Substitutions in a nanobody against an Azospirillum protein

The target was the beta-lactamase hydrolase-like protein phosphatase-like domain-containing protein from Azospirillum.

Target sequence, possibly a single domain: MPTLSQIADGVYAAGQLHDEDLAELARQGVKVIVNNRPDGEEPGQPTAGHAAEVAAKHGMAYHYIPVGREGPTEQAVDQMAAVLKDAQGPLVAHCRSGARSTNIYQMARARLAGAR

Starting nanobody, numbered sequentially along the chain: QVQLVESGGGLVQPGGSLRLSCAASGSTISGKVMGWYRQAPGKQRELVAHIFTEVSSNYADSVKGRFTISRDNAKNTVYLQMNSLKPEDTAVYYCNEILQFSLSGGRLIPIGDGSWGQGTQVTVSS

In silico complex, binder last:
Amino acid sequence: MPTLSQIADGVYAAGQLHDEDLAELARQGVKVIVNNRPDGEEPGQPTAGHAAEVAAKHGMAYHYIPVGREGPTEQAVDQMAAVLKDAQGPLVAHCRSGARSTNIYQMARARLAGAR
Amino acid sequence: QVQLVESGGGLVQPGGSLRLSCAASGSTISGKVMGWYRQAPGKQRELVAHIFTEVSSNYADSVKGRFTISRDNAKNTVYLQMNSLKPEDTAVYYCNEILQFSLSGGRLIPIGDGSWGQGTQVTVSS
């Protein structure tokens, strides 16, 4: 079962999200979804395109910032940092288990702290 | 670390009302998921309500329609309004933050909590 864990005030990491999970997160007041899971990792995995439509239907901003098994690229870290800087409420970042999302979050936060 | 102090408990008759308060210090509750729990003598502690955001509240079936959880981030305080109290509601009530959830079938199920305070006793008796 996917878990959702607080990794900072207003920021959560989660495993794979499906349509019903996106609907529930919206009902709970989540404003931003970040998908860090590349399309096609497993059979039956929701595509980023489909999940973006579901998130939009429920009024949530959606960002696809894939992180492969070799870790986040510099571009992905920059994209994540930009999302974090602009986020206007509770944010959930997800991948398969939440581990990649936690990692790129930490790297993006470090970049924001260094950039001033 | 957030420190939490519960208050507002007491002795009430069946059908009565109480408002519990959970004052936080040491850290803000803003951005945290906060819950109210209760523990009756000889029973396990159970979650009765939690609030994910200022507008999203969740309740155990046994208290739904009777209890209302709310938060005031400016006062760093969480509340539990308890109406239509029953003898079965007799327990020590605690607040805590909820750090982890299971997502299953579109439901958020709390599975991890912070540190516990002393609680506040609620007794519903004739």

All structures and binding effects here were predicted by a model, and none was measured.

The first trial made F52G in the binder's CDR2 loop, where the phenylalanine ring rested against target residues Y12, Q28 and V30. Predicted affinity was far lower, and the variant could not be placed reliably on the target. Glycine has no side chain, so it probably left this largely nonpolar patch uncovered. The starting design remained the parent, the best design so far.

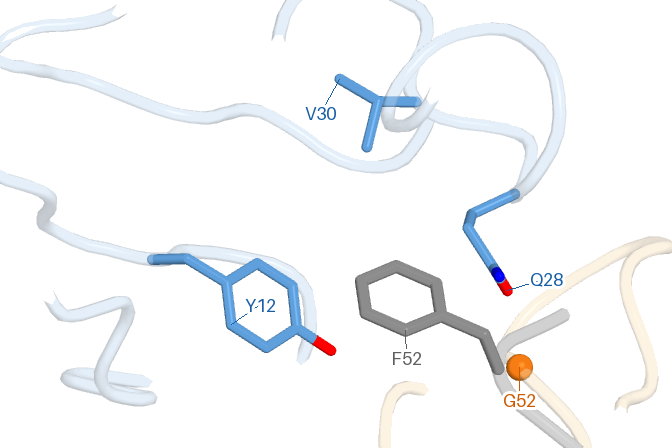
F52G laid onto the parent's pose, with the old side chain in gray, the new residue in orange and target Y12, Q28 and V30 in blue. Each close-up shows one of several predicted models, with close polar atoms joined by dashes; some don't hold up in repeat predictions, and the text doesn't count them.

Next came S102G+L108F, both in CDR3. S102 only grazed the target's M1, P2 and T3, while L108 lay against its E24 and Q28. The pair was predicted to bind far worse, with no dependable binding geometry. Glycine may have loosened the loop, or phenylalanine may have crowded the target's helix, but the two effects could not be separated.

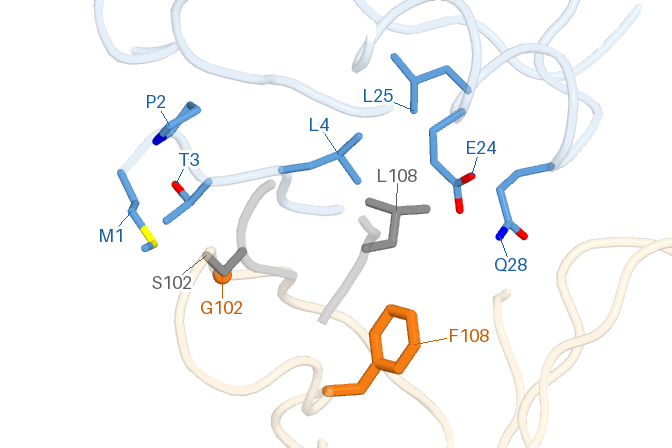
S102G+L108F overlaid on the parent's pose, with target M1 to L4, E24, L25 and Q28.

F101Q+G106F also changed CDR3. F101 packed against target L4 and shared a backbone hydrogen bond with it, and the backbone of G106 bonded to target D21. The combination was computed to be highly unfavorable, and no convincing complex emerged. Either the loss of a hydrophobic ring or the arrival of bulk at a glycine could have been responsible.

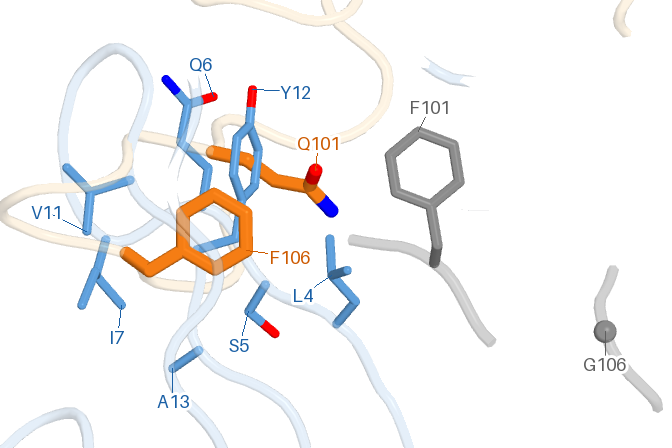
F101Q+G106F overlaid on the parent's pose, with target L4 to I7 and V11 to A13.

In CDR1, G31I replaced a glycine whose backbone hydrogen-bonded to target Y12 and to the backbone of target G10. The substitution was predicted to be neutral and was not kept. Isoleucine leaned on target D9, but the glycine's bonds disappeared, as did one between binder N58 and target R27. The new packing may have roughly offset those losses.

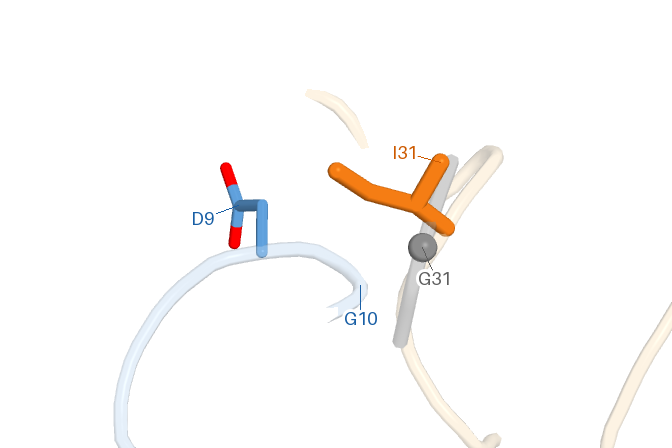
G31I with target D9 and G10.

T53N+S102T spanned CDR2 and CDR3. T53 hydrogen-bonded to the backbone of target Q28 and sat against target G29 and P90, while S102 lightly brushed the target's N-terminus. Predicted affinity decreased sharply, and the binder's placement became uncertain. Asparagine holds its polar group farther out than threonine and may have missed the backbone bond, although S102T could also have done the damage.

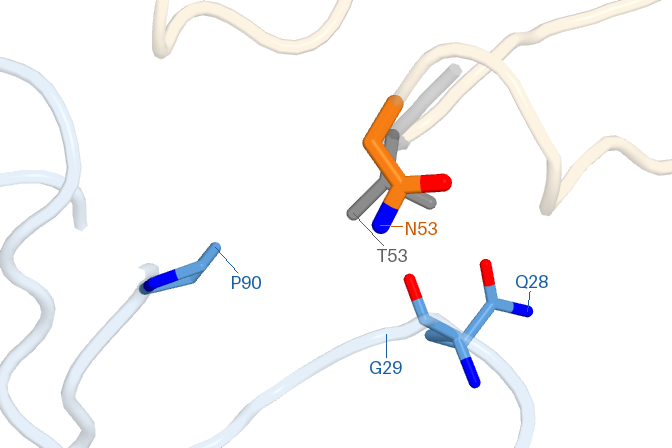
T53N overlaid on the parent's pose, with target Q28, G29 and P90.

L103I+L108R replaced two CDR3 leucines. L103 bonded backbone to backbone with target P2 and contacted target L4 and D21, and L108 covered target E24 and Q28. The variant was predicted to bind much worse and had no reliable pose. Isoleucine's branch near the backbone might have disturbed the loop, or arginine might have been a poor stand-in for leucine's compact, nonpolar surface.

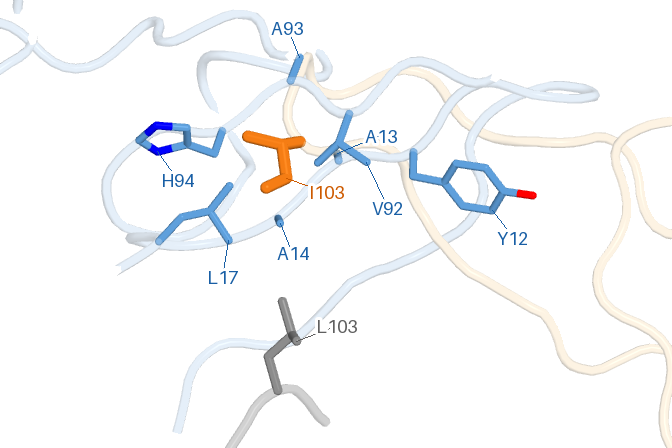
L103I overlaid on the parent's pose, with target Y12 to A14, L17 and V92 to H94.

L99R altered a CDR3 residue whose backbone paired with that of target Q6. Predicted affinity increased, and this variant became the parent. Arginine kept the same backbone bond without adding a lasting side-chain contact, and binder G31 lost its bond to target Y12. The contacts did not explain the gain.

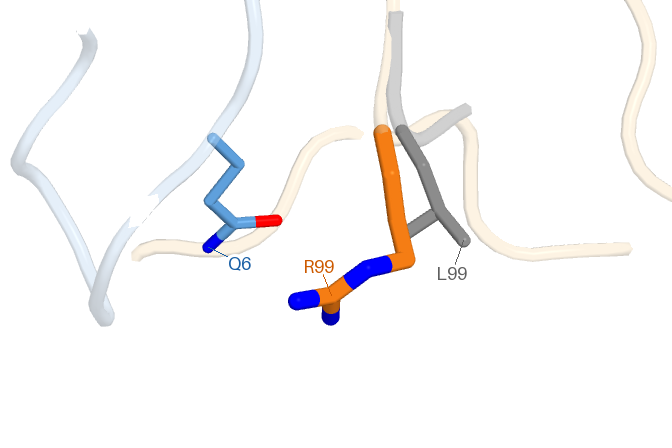
L99R with target Q6.

K32Y replaced the CDR1 lysine that formed a salt bridge with target D9. It was predicted to be deleterious and was dropped. Tyrosine settled against target Q6 instead, binder T53 lost its bond to the backbone of target Q28, and binder L103 gained packing on target P2. The added packing apparently could not make up for the lost charge pair and hydrogen bond.

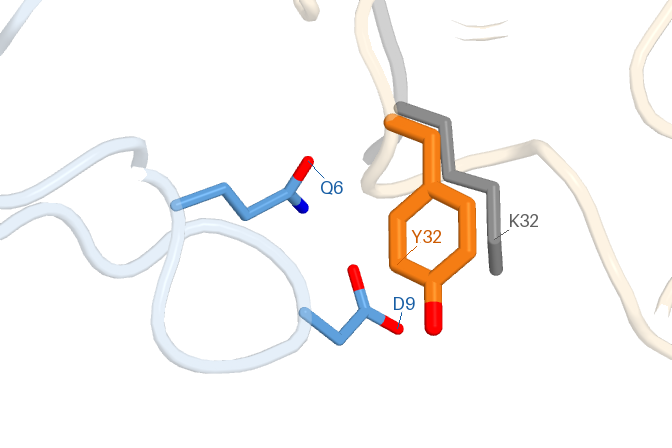
K32Y with target Q6 and D9.

F52H+S56D changed the CDR2 ring that covered target Y12, Q28 and V30, along with a serine that touched and hydrogen-bonded to the same Q28. Predicted affinity was far lower than the parent's. The binder took up a different pose, in which neither new residue stayed in contact with the target. A more polar ring, a new negative charge or both probably suited the original site poorly.

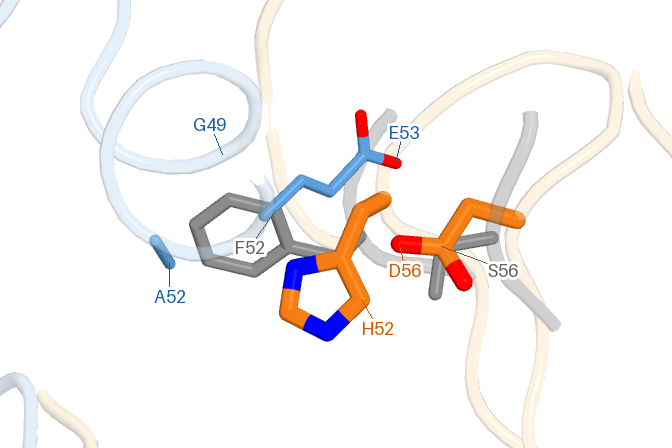
F52H+S56D with the parent laid onto the variant's pose, showing target G49, A52 and E53.

S30L+V55I involved two residues at the rim: S30 in CDR1 skimmed target D9, and V55 in CDR2 skimmed target G29. Predicted affinity was essentially unchanged, so the parent stayed. Leucine and isoleucine made the same glancing contacts, which suggested that their extra nonpolar surface went mostly unburied.

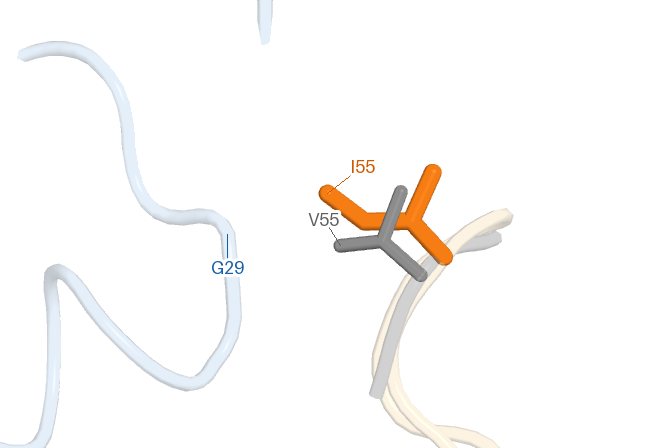
V55I with target G29.

T53S removed a methyl group from the CDR2 threonine, which in this parent bonded to the backbone of target Q28 and pressed on target G29. The substitution was computed to be favorable and was carried forward with L99R. Serine kept the hydrogen bond and gave up the packing, while binder K32 gained packing against target D9. The hydroxyl seemed to be the useful part, and it may have fitted more easily without the methyl.

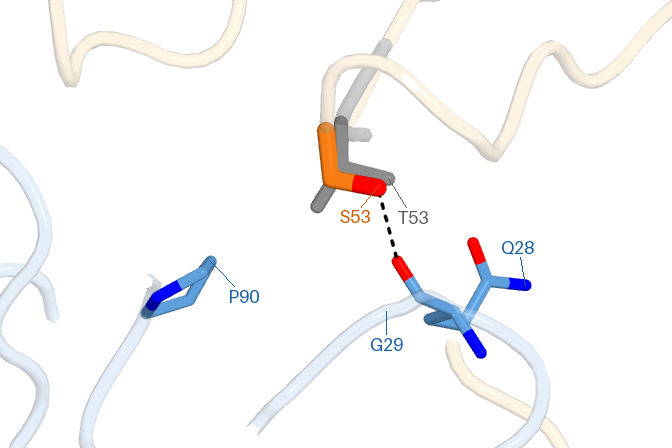
T53S with target Q28, G29 and P90.

S53L then exchanged that serine, hydrogen-bonded to the backbone of target Q28, for leucine. Predicted affinity decreased, and serine was retained. Leucine reached target Y12 and P90 but had no hydroxyl for the bond. Binder G31 also lost a backbone bond to target Q6, and binder V33 lost contact with target Y12. A small hydrogen-bonding group appeared to be worth more here than hydrophobic bulk.

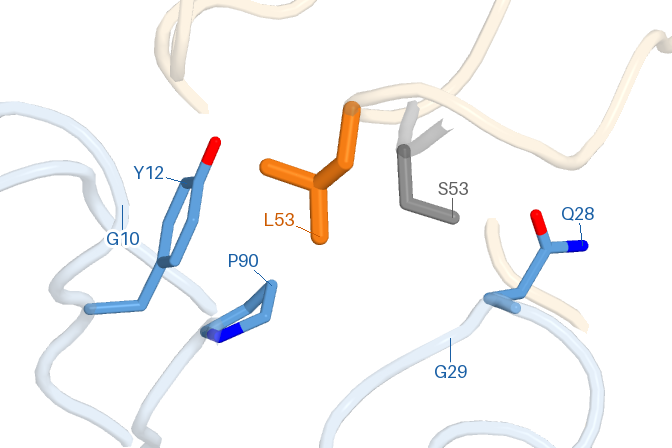
S53L with target G10, Y12, Q28, G29 and P90.

F52N+R99M replaced the ring lying on target Y12, Q28 and V30 and the arginine whose backbone paired with target Q6. The pair was predicted to be strongly deleterious, leaving no trustworthy model of the complex. Given the result of F52G, removing the ring was the likelier cause, though methionine was never tried alone.

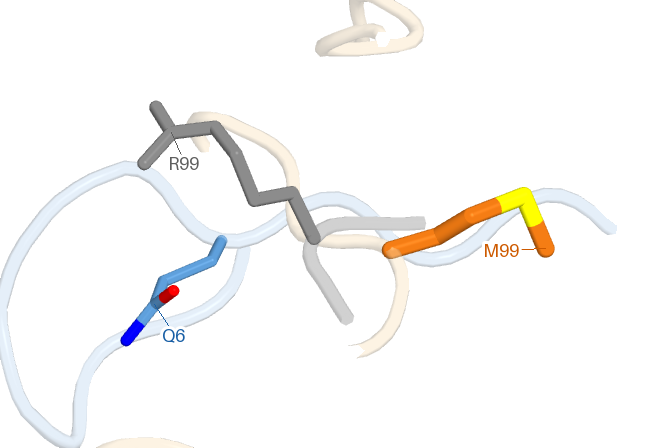
R99M overlaid on the parent's pose, with target Q6.

G31A+D113S combined CDR1 and CDR3 substitutions. The backbone of G31 bonded to target Q6 and G10, whereas D113 had no persistent contact with the target. The variant was predicted to bind better and became the parent. Alanine lost the bond to target Q6 but kept the one to G10 and packed against D9, while binder S113 stayed out of steady contact. Binder Q100 gained packing on target T3, and binder V33 lost its packing on target Y12. Unlike isoleucine, alanine may have been small enough to add contact without breaking the backbone pairing, but the credit could not be divided between the two substitutions.

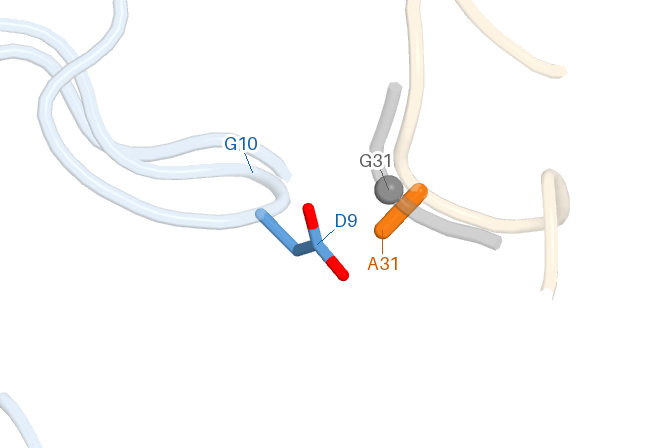
G31A with target D9 and G10.

G106S changed a CDR3 glycine that by now made only faint contact with target E20, D21, E24 and R27. The effect was computed to be neutral, and glycine stayed. Serine rested on target E20 and binder L103 gained packing on target P2, but binder Q100 lost its packing on target T3. These small shifts plausibly cancelled out.

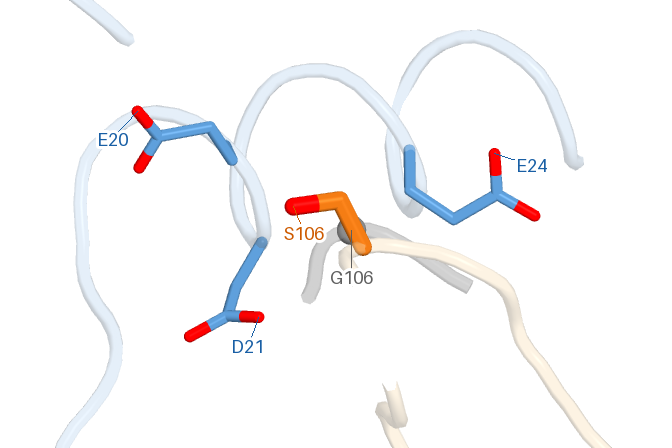
G106S with target E20, D21 and E24.

S56V replaced the CDR2 serine that both packed against and hydrogen-bonded to target Q28. Predicted affinity was lower. Valine preserved the packing, but its side chain could not bond to the glutamine's amide, which pointed to the hydroxyl as the valuable feature.

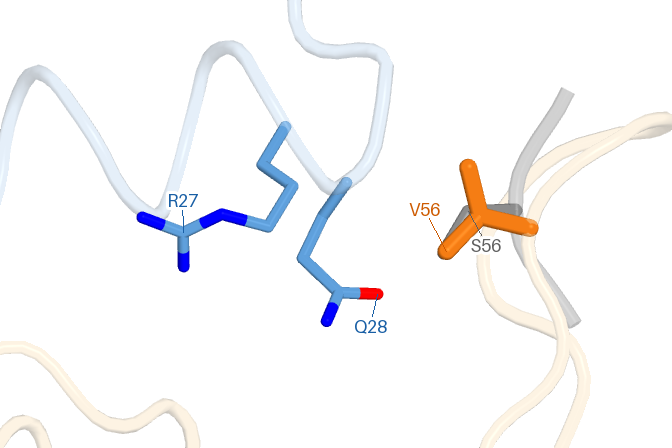
S56V with target R27 and Q28.

In F101L+R107H, both in CDR3, the old phenylalanine held target L4 through packing and a backbone bond, and the old arginine just reached target E24. The pair was computed to be unfavorable. Leucine kept the backbone bond but lost the packing, while binder L103 picked up contacts with target P2 and L4, and binder L108 with target L4. Those neighbors probably could not replace the ring, although R107H may have contributed.

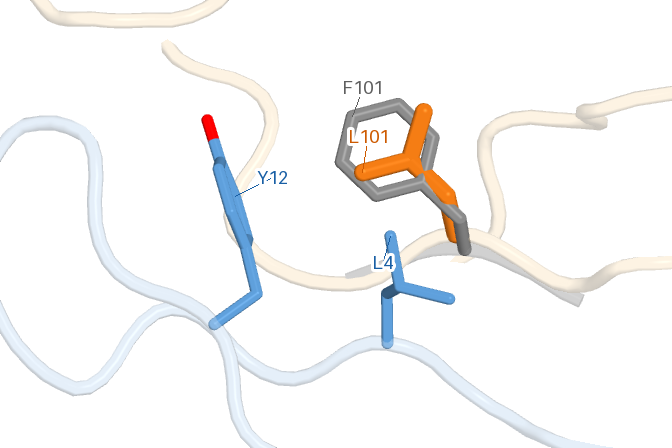
F101L with target L4 and Y12.

F52W enlarged the CDR2 ring that sat on target Y12, Q28 and V30. The variant was predicted to bind worse and was not kept. Tryptophan touched the same residues, but contacts shifted elsewhere. Binder S56 and G106 gained hydrogen bonds to target R27 and D21, respectively, and binder S102 replaced S104 against target M1. Binder Q100 lost its packing on target T3, and binder L108 its backbone bond to target E24. The larger ring may have fitted only by nudging the rest of the interface.

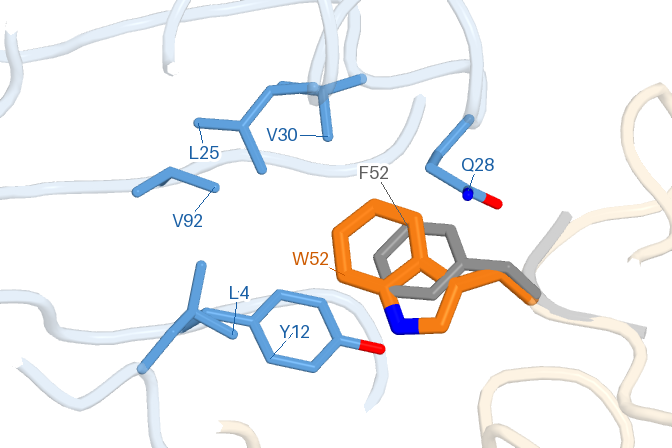
F52W with target L4, Y12, L25, Q28, V30 and V92.

The best design overall carried G31A+T53S+L99R+D113S. It was predicted to bind far better than the starting nanobody, and its interface was modelled with confidence.

Final sequence: QVQLVESGGGLVQPGGSLRLSCAASGSTISAKVMGWYRQAPGKQRELVAHIFSEVSSNYADSVKGRFTISRDNAKNTVYLQMNSLKPEDTAVYYCNEIRQFSLSGGRLIPIGSGSWGQGTQVTVSS

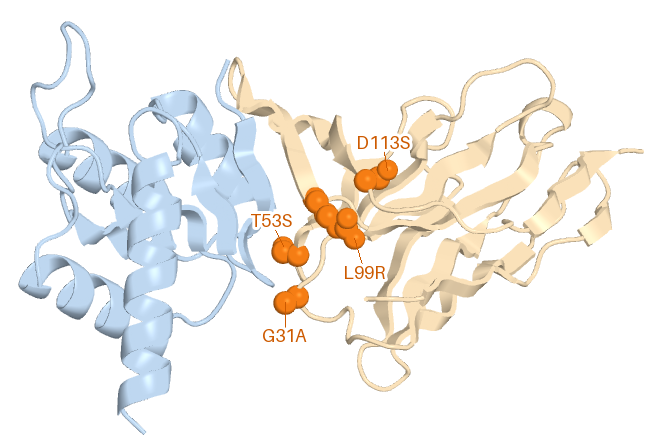
The whole final complex, with the target in pale blue, the binder in pale orange and the side chains that differ from the start as orange spheres.

Against this target, the predictions favored a CDR3 that ran along the N-terminal strand, with the backbones of binder R99, F101 and L103 bonded to target Q6, L4 and P2, and binder Q100 bonded to target S5. Phenylalanine at binder position 101 covered target L4, and leucines at 103 and 108 lay against the target's helix around E24, though these were only ever changed in paired substitutions. Arginine was preferred to leucine at 99, for reasons the contacts did not reveal.

In the binder's CDR2, the predictions favored phenylalanine at 52 on the target's Y12, Q28 and V30 patch, with small hydroxyl side chains at 53 and 56 bonding to target Q28, as binder N58 also did. In CDR1, they favored lysine at 32 opposite target D9 and probably a small residue at 31 that preserved the backbone bond to target G10. The changes to avoid were removing or enlarging the ring at 52, trading the serines at 53 and 56 for nonpolar side chains, and giving up the salt bridge at 32. Extra hydrophobic bulk at rim positions 30 and 55 brought no predicted benefit.